# Substitutions in a minibinder against an Aquimarina helix-turn-helix protein

The target was a helix-turn-helix type 11 domain-containing protein from Aquimarina, possibly represented here by a single domain. Its site comprised a strand rich in aromatic residues, neighbouring helices and a C-terminal loop.

Target sequence: MNIIIKQIELIERVDQLIRLQATGSPDDLAYRLGISKTKLYRIINTMKSLGAPIEYDIAIQSFVYAEAVGFTFGFYPRQQKHKKLHPFVS

Starting minibinder: SLKDEGYVLALATKDKKGDRVVVYYDFKDGKLYVSEVDEDGEVDLDPDNNVLYEDLSEKEKKRAKKRYDMLKKLLSQ

Backbone model:
């Protein structure tokens, strides 16, 4: 369970950096996350398998989402009657 | 832990046909749900407004199956 939770937290961090277009190169991102490039690409491939339209943009040196409709993955409180998720506006 | 404090793990994506698919795992009951996306693109995680994956029609299951399978696999590691 702890291993799974940590993997999900890494995905959340990568998602946030991609949304900000601020991942840096693959080497930069792996270093920032404290993981190998092999593990980074495994995480990226997992996100793609979940439907994330991830591409790498050489001009800005960042992973980006190729489509505006986005990808939302993370932990959310169950009972938020007056808080709604907006998963498709990013 | 986050799961004991009433959190869910949500995955919201767009399928091949552009239809929006939202799947979430509720840590309290260990079950996977599918949420409807309203006209404003918003999702309500209230259990009363959501459907267990297992209770979906076969057509609806087919649309959500990839995300369901991946999330289930991720959570079973």
């Amino acid at each position: 369970m702890n291993i799974i939770i940590k993997q999900i937290e890494l995905i959340e961090r990568v998602d946030q950096l991609i949304r900000l277009q601020a991942t840096g190169s693959p080497d930069d991102l792996a270093y920032r996350l404290g993981i190998s490039k092999t593990k980074l690409y495994r995480i990226i491939n997992t996100m793609k398998s979940l439907g994330a339209p991830i591409e790498y943009d050489i001009a800005i040196q960042s992973f980006v989402y190729a489509e505006a409709v986005g990808f939302t993955f993370g932990f959310y409180p169950r009972q938020q009657k007056h808080k709604k998720l907006h998963p498709f506006v990013s | 832990s986050l799961k004991d404090e009433g959190y869910v793990l949500a995955l919201a994506t767009k399928d091949k046909k552009g239809d929006r698919v939202v799947v979430y795992y509720d840590f309290k009951d260990g079950k996977l749900y599918v949420s409807e996306v309203d006209e404003d693109g918003e999702v309500d995680l209230d259990p009363d407004n959501n459907v267990l994956y297992e209770d979906l029609s076969e057509k609806e299951k087919k649309r959500a199956k990839k995300r369901y399978d991946m999330l289930k696999k991720l959570l079973s590691q």

The binder's first strand paired with the target strand, with backbone hydrogen bonds from V8, A10 and A12 to target Y76, G74 and T72. All structures and binding effects were computed rather than measured, and are at best reasonable estimates. Each mutant was made from, and compared with, the best design so far, called the parent sequence.

## 1. A12I, T13V and K28E

Binder strand residues A12 and T13 lay against target P87 and F88 and against target F71, respectively, while loop residue K28 touched target R78. Against the parent sequence, the mutant lost heavily on predicted affinity. It could not be placed reliably on the target. Isoleucine may have crowded position 12, but the three effects were not separable.

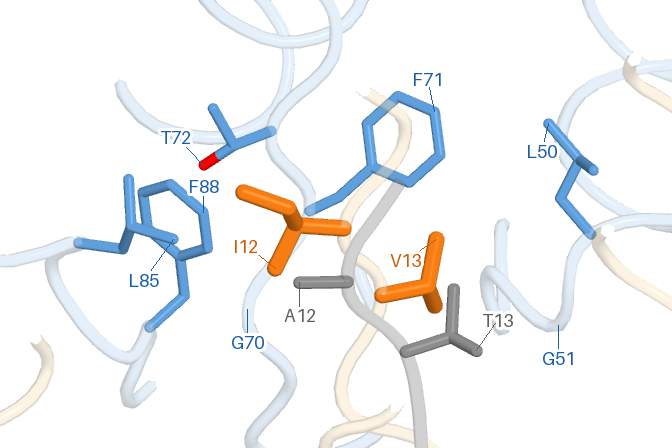
A12I and T13V near target F71, T72 and F88, with old side chains in gray, new ones in orange and target residues in blue. Here and below, any dashes link polar atoms that lie close in one sampled model; the text goes by what most predictions agree on, which may be fewer bonds.

## 2. A10I and L71Y

Binder A10 rested on target Y76, and helix residue L71 on target F73. Upon these substitutions, the complex was predicted to form far less readily. No dependable binding geometry emerged. One possibility is that tyrosine, larger and more polar than leucine, fitted poorly beside target F73.

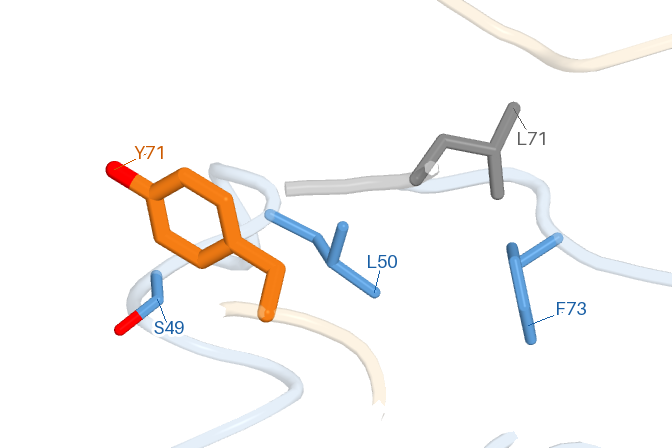
L71Y, laid onto the earlier design's pose, beside target S49, L50 and F73.

## 3. A10L, Y24L and S76F

Binder A10 touched target Y76, Y24 in the second strand had no stable target contact, and helix residue S76 grazed target I4. With the three substitutions introduced, predicted affinity rose sharply, and this mutant became the parent sequence.

L10 kept the backbone bond to target G74 and reached target L85 as well as Y76, whereas L24 and F76 made no lasting target contact. Elsewhere, binder K3 met target I5, T13 hydrogen-bonded to the backbone of target G51 and G70, and K28 left target R78. Leucine plausibly filled hydrophobic space between the target's strand and loop, although the other substitutions may have contributed through the binder's fold.

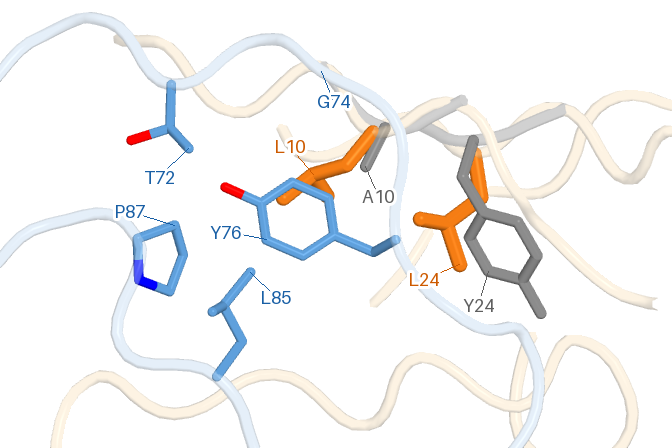
A10L and Y24L with target G74, Y76 and L85.

## 4. L11I and A12G

In the binder's first strand, L11 nestled among target L50, F71 and F73, and A12 met target P87 and F88. For this binder, the pair greatly hindered predicted binding. The mutant's placement was uncertain. Glycine may have loosened the strand, and isoleucine's different branching may have suited the hydrophobic patch poorly.

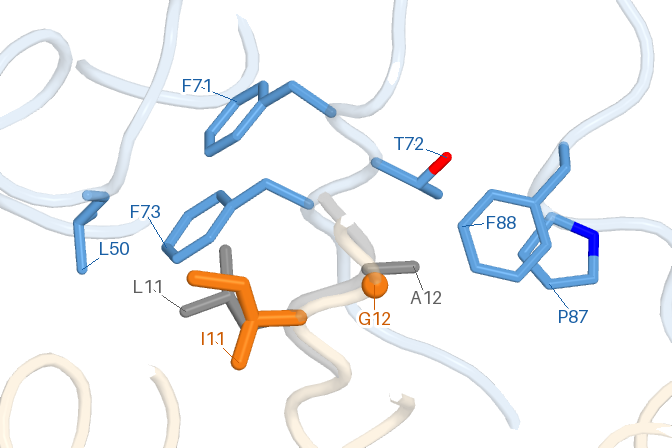
L11I and A12G near target L50, F71, F73 and F88.

## 5. V43M, P47K and L75F

Binder loop residue V43 touched target P87 and bonded to the backbone of target L85. P47 rested on target R78, and helix residue L75 brushed target I4 and I8. The mutant fell far behind the parent sequence in predicted affinity. No reliable complex was obtained, though repulsion between the new lysine and target R78 is a possible cause.

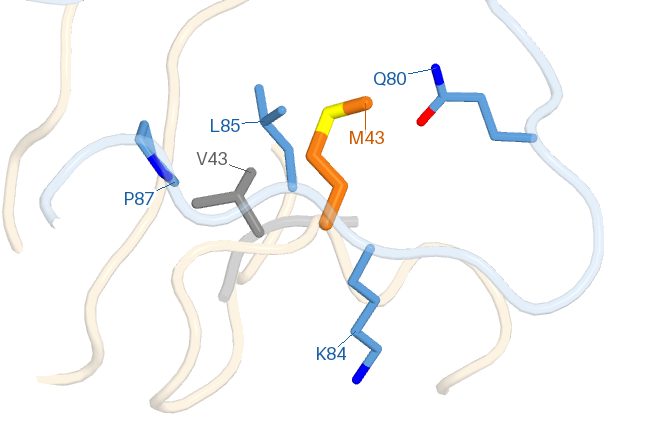
V43M, superimposed on the earlier design's pose, near target K84, L85 and P87.

## 6. F27M, M70V and L75M

Binder loop residue F27 contacted target F75. On the binder helix, M70 met target S49 and L50, and L75 skimmed target I4 and I8. After these changes, the modelled complex formed much less readily. Its geometry was too uncertain to interpret, but losing an aromatic ring and shortening residue 70 could both have reduced hydrophobic packing.

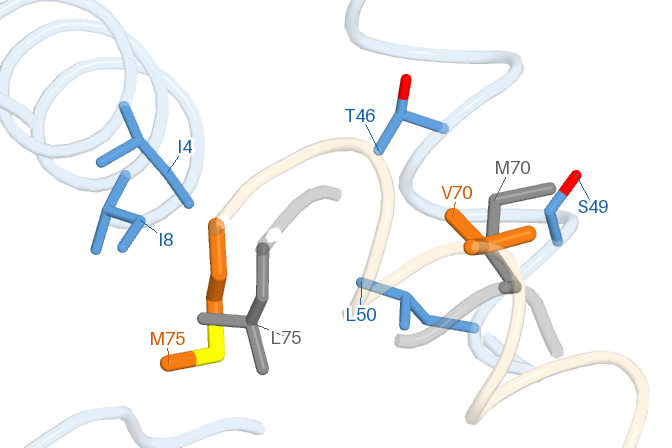
M70V and L75M with target I4, I8, S49 and L50.

## 7. Y7L and L9Y

Binder strand residue Y7 lay along target F75, Y76 and P77, while L9 sat among target I8, F73, G74 and F75. With the two side chains exchanged, computed affinity fell steeply. The binder had no well-defined position on the target. Tyrosine may have been too bulky for the nonpolar surroundings of position 9.

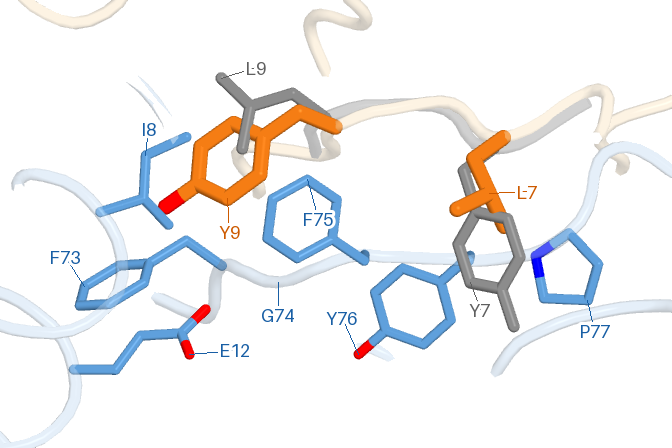
Y7L and L9Y near target I8, F73, F75 and P77.

## 8. K3L and E42D

In the binder's loops, K3 touched target M1 and I5, and E42 lay against target K84 and H86, hydrogen-bonding to the latter. These substitutions were predicted to hinder binding severely. D42 retained the glutamate's contacts, but L3 had no persistent partner. Binder T13 lost its bond to target G51, while L10 gained target T72. These modest shifts did not clearly explain so large a loss.

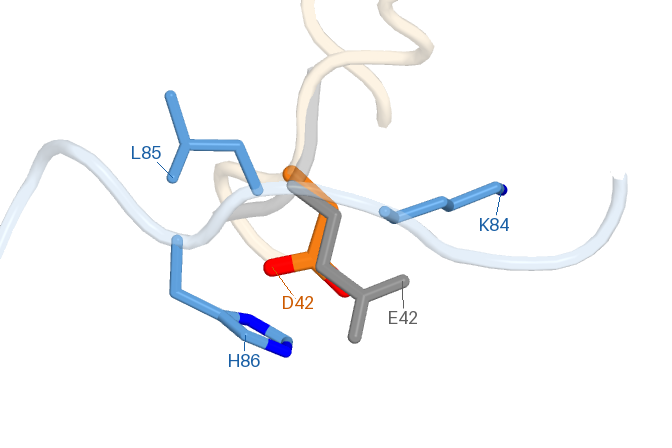
E42D beside target K84, L85 and H86.

## 9. Y7I and T13A

Binder Y7 covered target F75, Y76 and P77, and T13 hydrogen-bonded to the backbone of target G51 and G70. Against the parent sequence, this mutant lost on predicted affinity. I7 kept the same partners, but A13 only grazed the target. Removing the threonine hydroxyl may have mattered, as may lost packing elsewhere, including that of binder L71 on target F73.

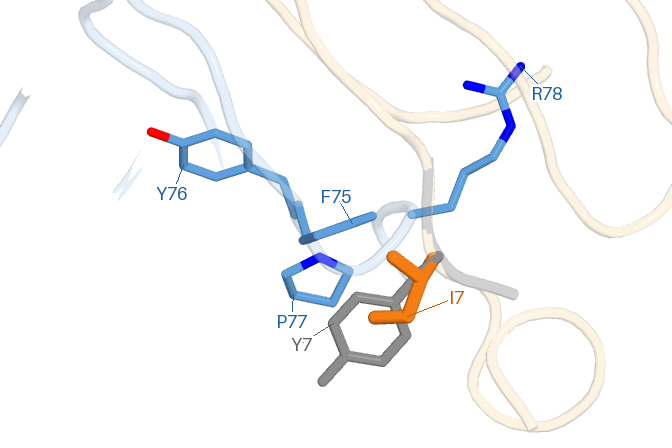
Y7I alongside target F75, Y76 and P77.

## 10. F27W, L45D and R67Q

Binder F27 touched target F75, and loop residue L45 bridged target Y76 and L85. Helix residue R67 leaned on target L50 and bonded to its backbone. Upon substitution, the complex was expected to form far less readily. No trustworthy arrangement was found. A charged aspartate at a hydrophobic contact was a plausible liability.

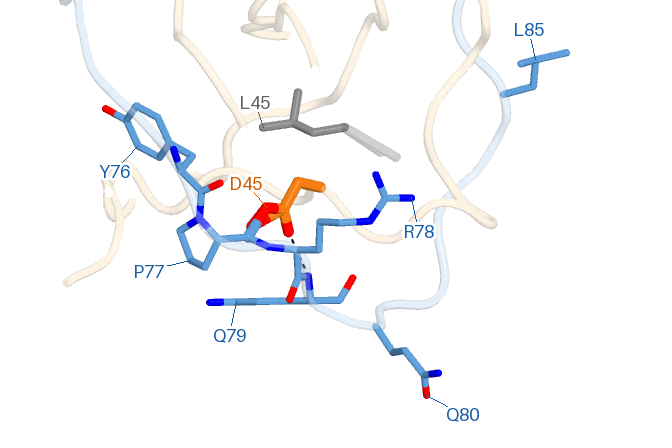
L45D near target Y76, R78 and L85.

## 11. L45I, M70Y and L75I

Binder L45 contacted target Y76 and L85, M70 met target S49 and L50, and L75 lightly touched target I4 and I8. With these replacements, predicted affinity dropped greatly. I45 kept both partners, Y70 settled against target T46, L50 and F73, and I75 grazed target I4. Binder T13 lost its hydrogen bonds to the target, although K14 gained one to target G70. The larger residue 70 may have disturbed this end of the strand pairing.

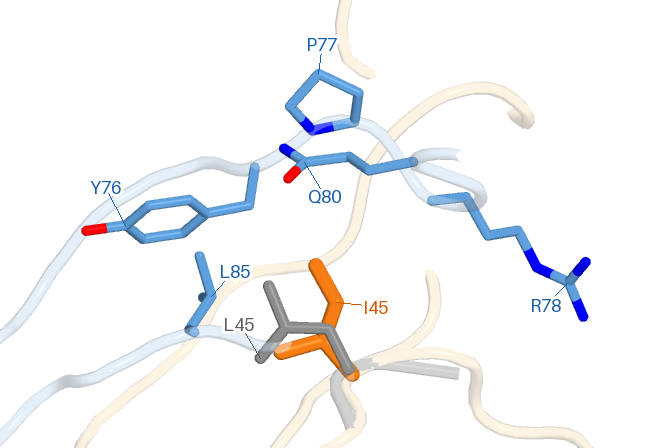
L45I with target Y76, P77 and L85.

## 12. D48Q and L71V

Binder loop residue D48 had no regular target partner, whereas L71 packed against target L50 and F73. For this binder, the changes strongly hindered modelled binding. Neither new residue held a target contact, and other contacts lapsed, including that of binder V37 with target F88. Valine was probably too short to replace leucine, though an indirect effect of D48Q was not excluded.

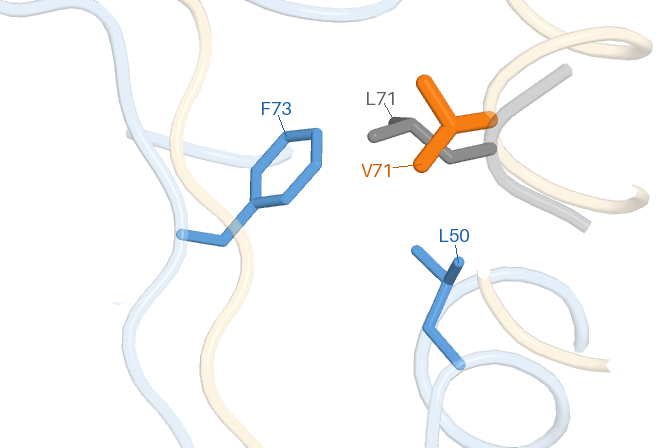
L71V near target L50 and F73.

## 13. G6A, E42M and L71W

Binder G6, just before the first strand, shared a backbone bond with target R78. E42 engaged target K84 and H86, and L71 touched target L50 and F73. The mutant trailed the parent sequence badly in computed affinity. Its binding mode was unresolved. Methionine could not supply the carboxylate's polar interactions, and tryptophan may have overfilled position 71.

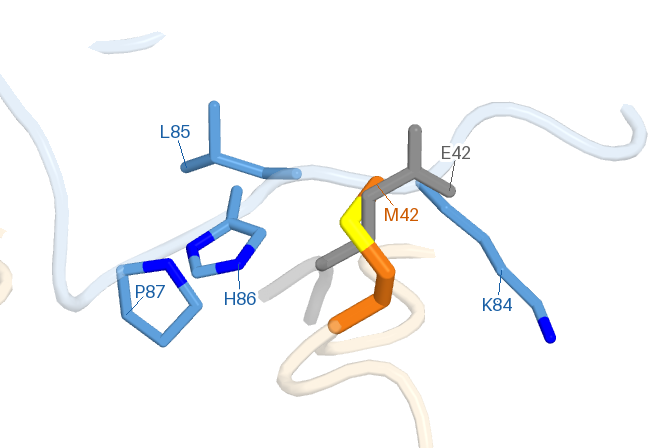
E42M beside target K84, H86 and P87.

## 14. L2I and D46W

In the binder's loops, L2 rested on target F75 and D46 made marginal contact with target R78. Upon this pair of substitutions, the predicted complex formed much less readily. W46 reached target K81, but I2 lost hold of the target, as did binder K3 at target I5, and T13 gave up its bonds to target G51 and G70. The new peripheral contact apparently could not offset these losses.

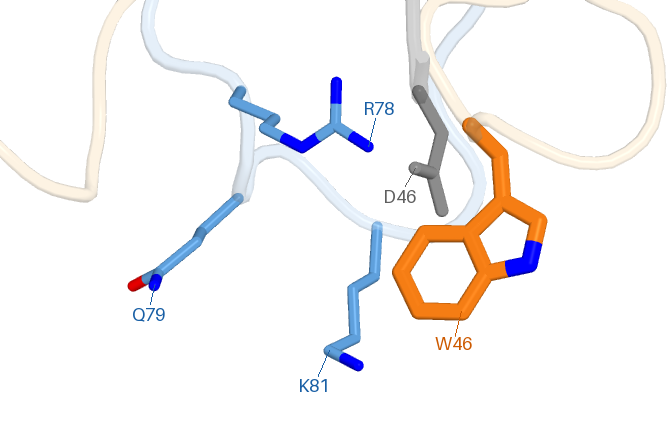
D46W with target R78, Q79 and K81.

## 15. G41W and L71I

Binder loop residue G41 skirted target L85, H86 and P87, while L71 met target L50 and F73. With both substitutions introduced, expected affinity fell sharply. W41 packed against target L85 and bonded to its backbone, and I71 merely brushed target L50. Binder V43 now bonded to target K83, and A12 lost target P87 and F88. The target's loop seemed to have slipped along the binder while the helix packing also weakened.

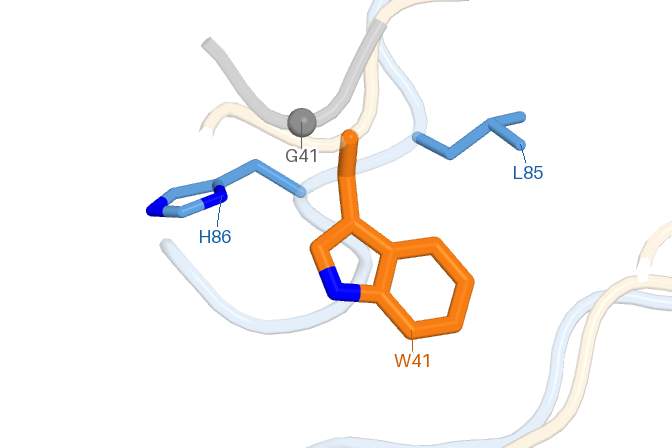
G41W next to target L85 and H86.

## 16. L2Y and D44E

Binder L2 touched target F75, and loop residue D44 had no consistent target contact. For this binder, the substitutions helped predicted binding, and the mutant became the parent sequence.

Y2 retained target F75, added packing on target I5 and hydrogen-bonded to target E9, while E44 remained without a partner. Contacts from binder K3, V8 and T13 to target I5, R78 and G51, respectively, were lost. Tyrosine's ring and hydroxyl probably suited this mixed nonpolar and acidic surface, although L2Y was not tested alone.

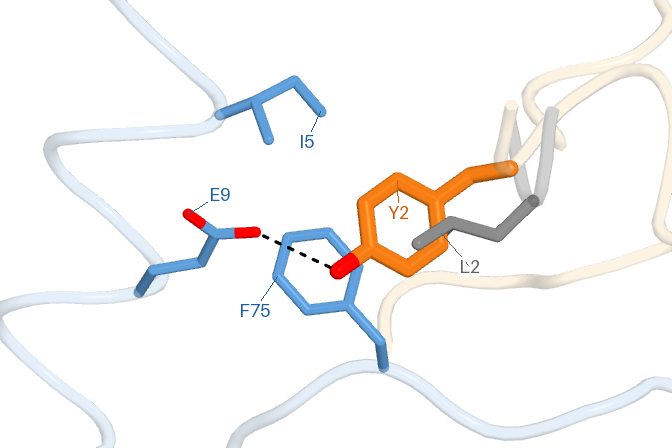
L2Y among target I5, E9 and F75.

## 17. L10A, A12F and R20P

Binder L10 lay on target Y76, A12 on target P87 and F88, and second-strand residue R20 on target F88. Against the new parent sequence, the mutant lost heavily on predicted affinity. All three positions kept their partners, and F12 added packing on target T72 and Y76. However, binder Y2 lost its bond to target E9, and V8 and L9 lost packing on target Y76 and F73. The added ring may have strained the pairing, and proline may have disrupted the binder's sheet.

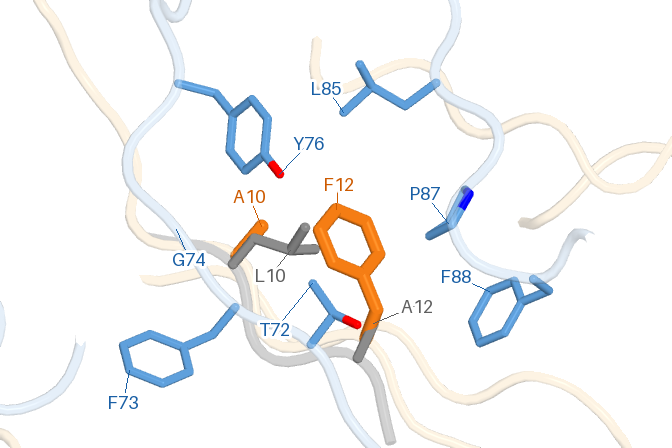
L10A and A12F near target T72, Y76, P87 and F88.

## 18. A12V and L45R

Binder A12 contacted target P87 and F88, and L45 spanned target Y76 and L85. After substitution, the complex was predicted to form far less readily. V12 kept its backbone bond but packed only on target T72. R45 retained target Y76 and bonded to the backbone of target P77, but left target L85. Binder K14, R20 and V22 all lost target F88, suggesting that the target's loop had been displaced.

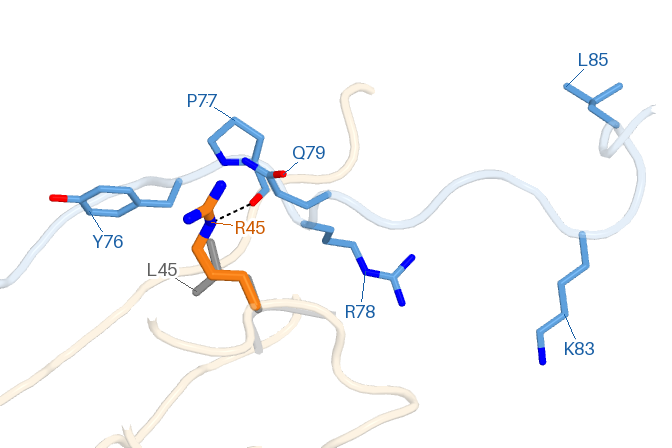
L45R with target Y76, P77 and L85.

## 19. L10A, A12F and T13E

Binder L10 touched target Y76, A12 met target P87 and F88, and T13 lay loosely near target L50, G51, G70, F71 and F88. With these substitutions in place, modelled affinity fell steeply. A10 kept its partners, F12 packed on target T72, Y76 and L85, and E13 made only glancing contacts. Binder Y2, L11 and R20 lost target E9, L50 and F88, respectively. Moving bulk from position 10 to 12 again appeared unfavorable, though the added charge may have contributed.

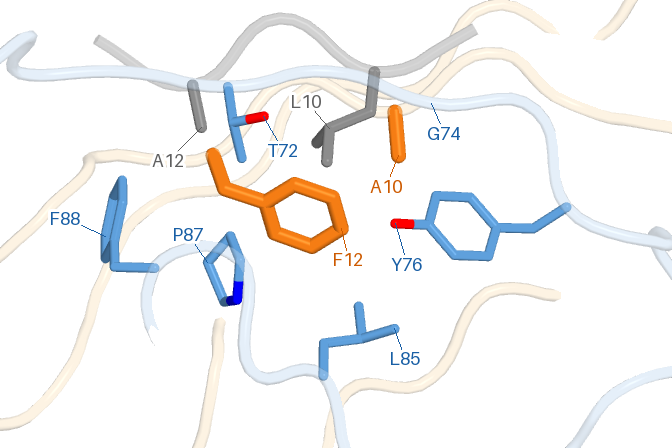
L10A and A12F beside target T72, Y76 and L85.

## The best design and what the predictions favor

The best design was mutant 16, which carried L2Y, A10L, Y24L, D44E and S76F. Its predicted binding was far better than that of the starting design, and its interface was modelled with confidence.

Final sequence: SYKDEGYVLLLATKDKKGDRVVVLYDFKDGKLYVSEVDEDGEVELDPDNNVLYEDLSEKEKKRAKKRYDMLKKLLFQ

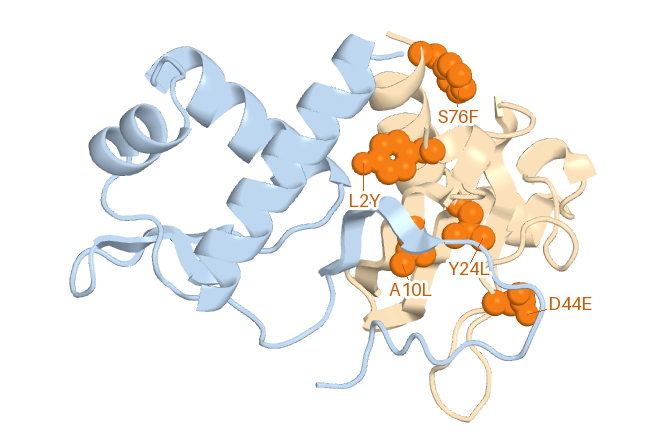
The final complex, with the target in pale blue, the binder in pale orange and side chains that differ from the start as orange spheres.

The predictions favor a binder strand that pairs with target T72 to Y76 and carries hydrophobic side chains on both faces. On one face, binder Y7, L9 and L11 covered target F75, F73 and F71. On the other, leucine was favored at position 10, against target Y76, and alanine at position 12, against target P87 and F88. Every mutant with a larger or smaller residue 12 fared much worse.

Around this strand, the predictions favor tyrosine at binder position 2, between target I5, E9 and F75, and a loop in which E42, V43 and L45 hold target K84 to P87. Acidic binder residues D26 and D46 complemented target R78, while helix residues R67, M70 and L74 covered the patch around target L50 and F73.

The predictions disfavor charge at binder position 45, aromatic or beta-branched replacements for L71, and bulky loop residues that gain a contact while established ones are lost. Because every mutant combined substitutions, these preferences for individual positions remain inferences.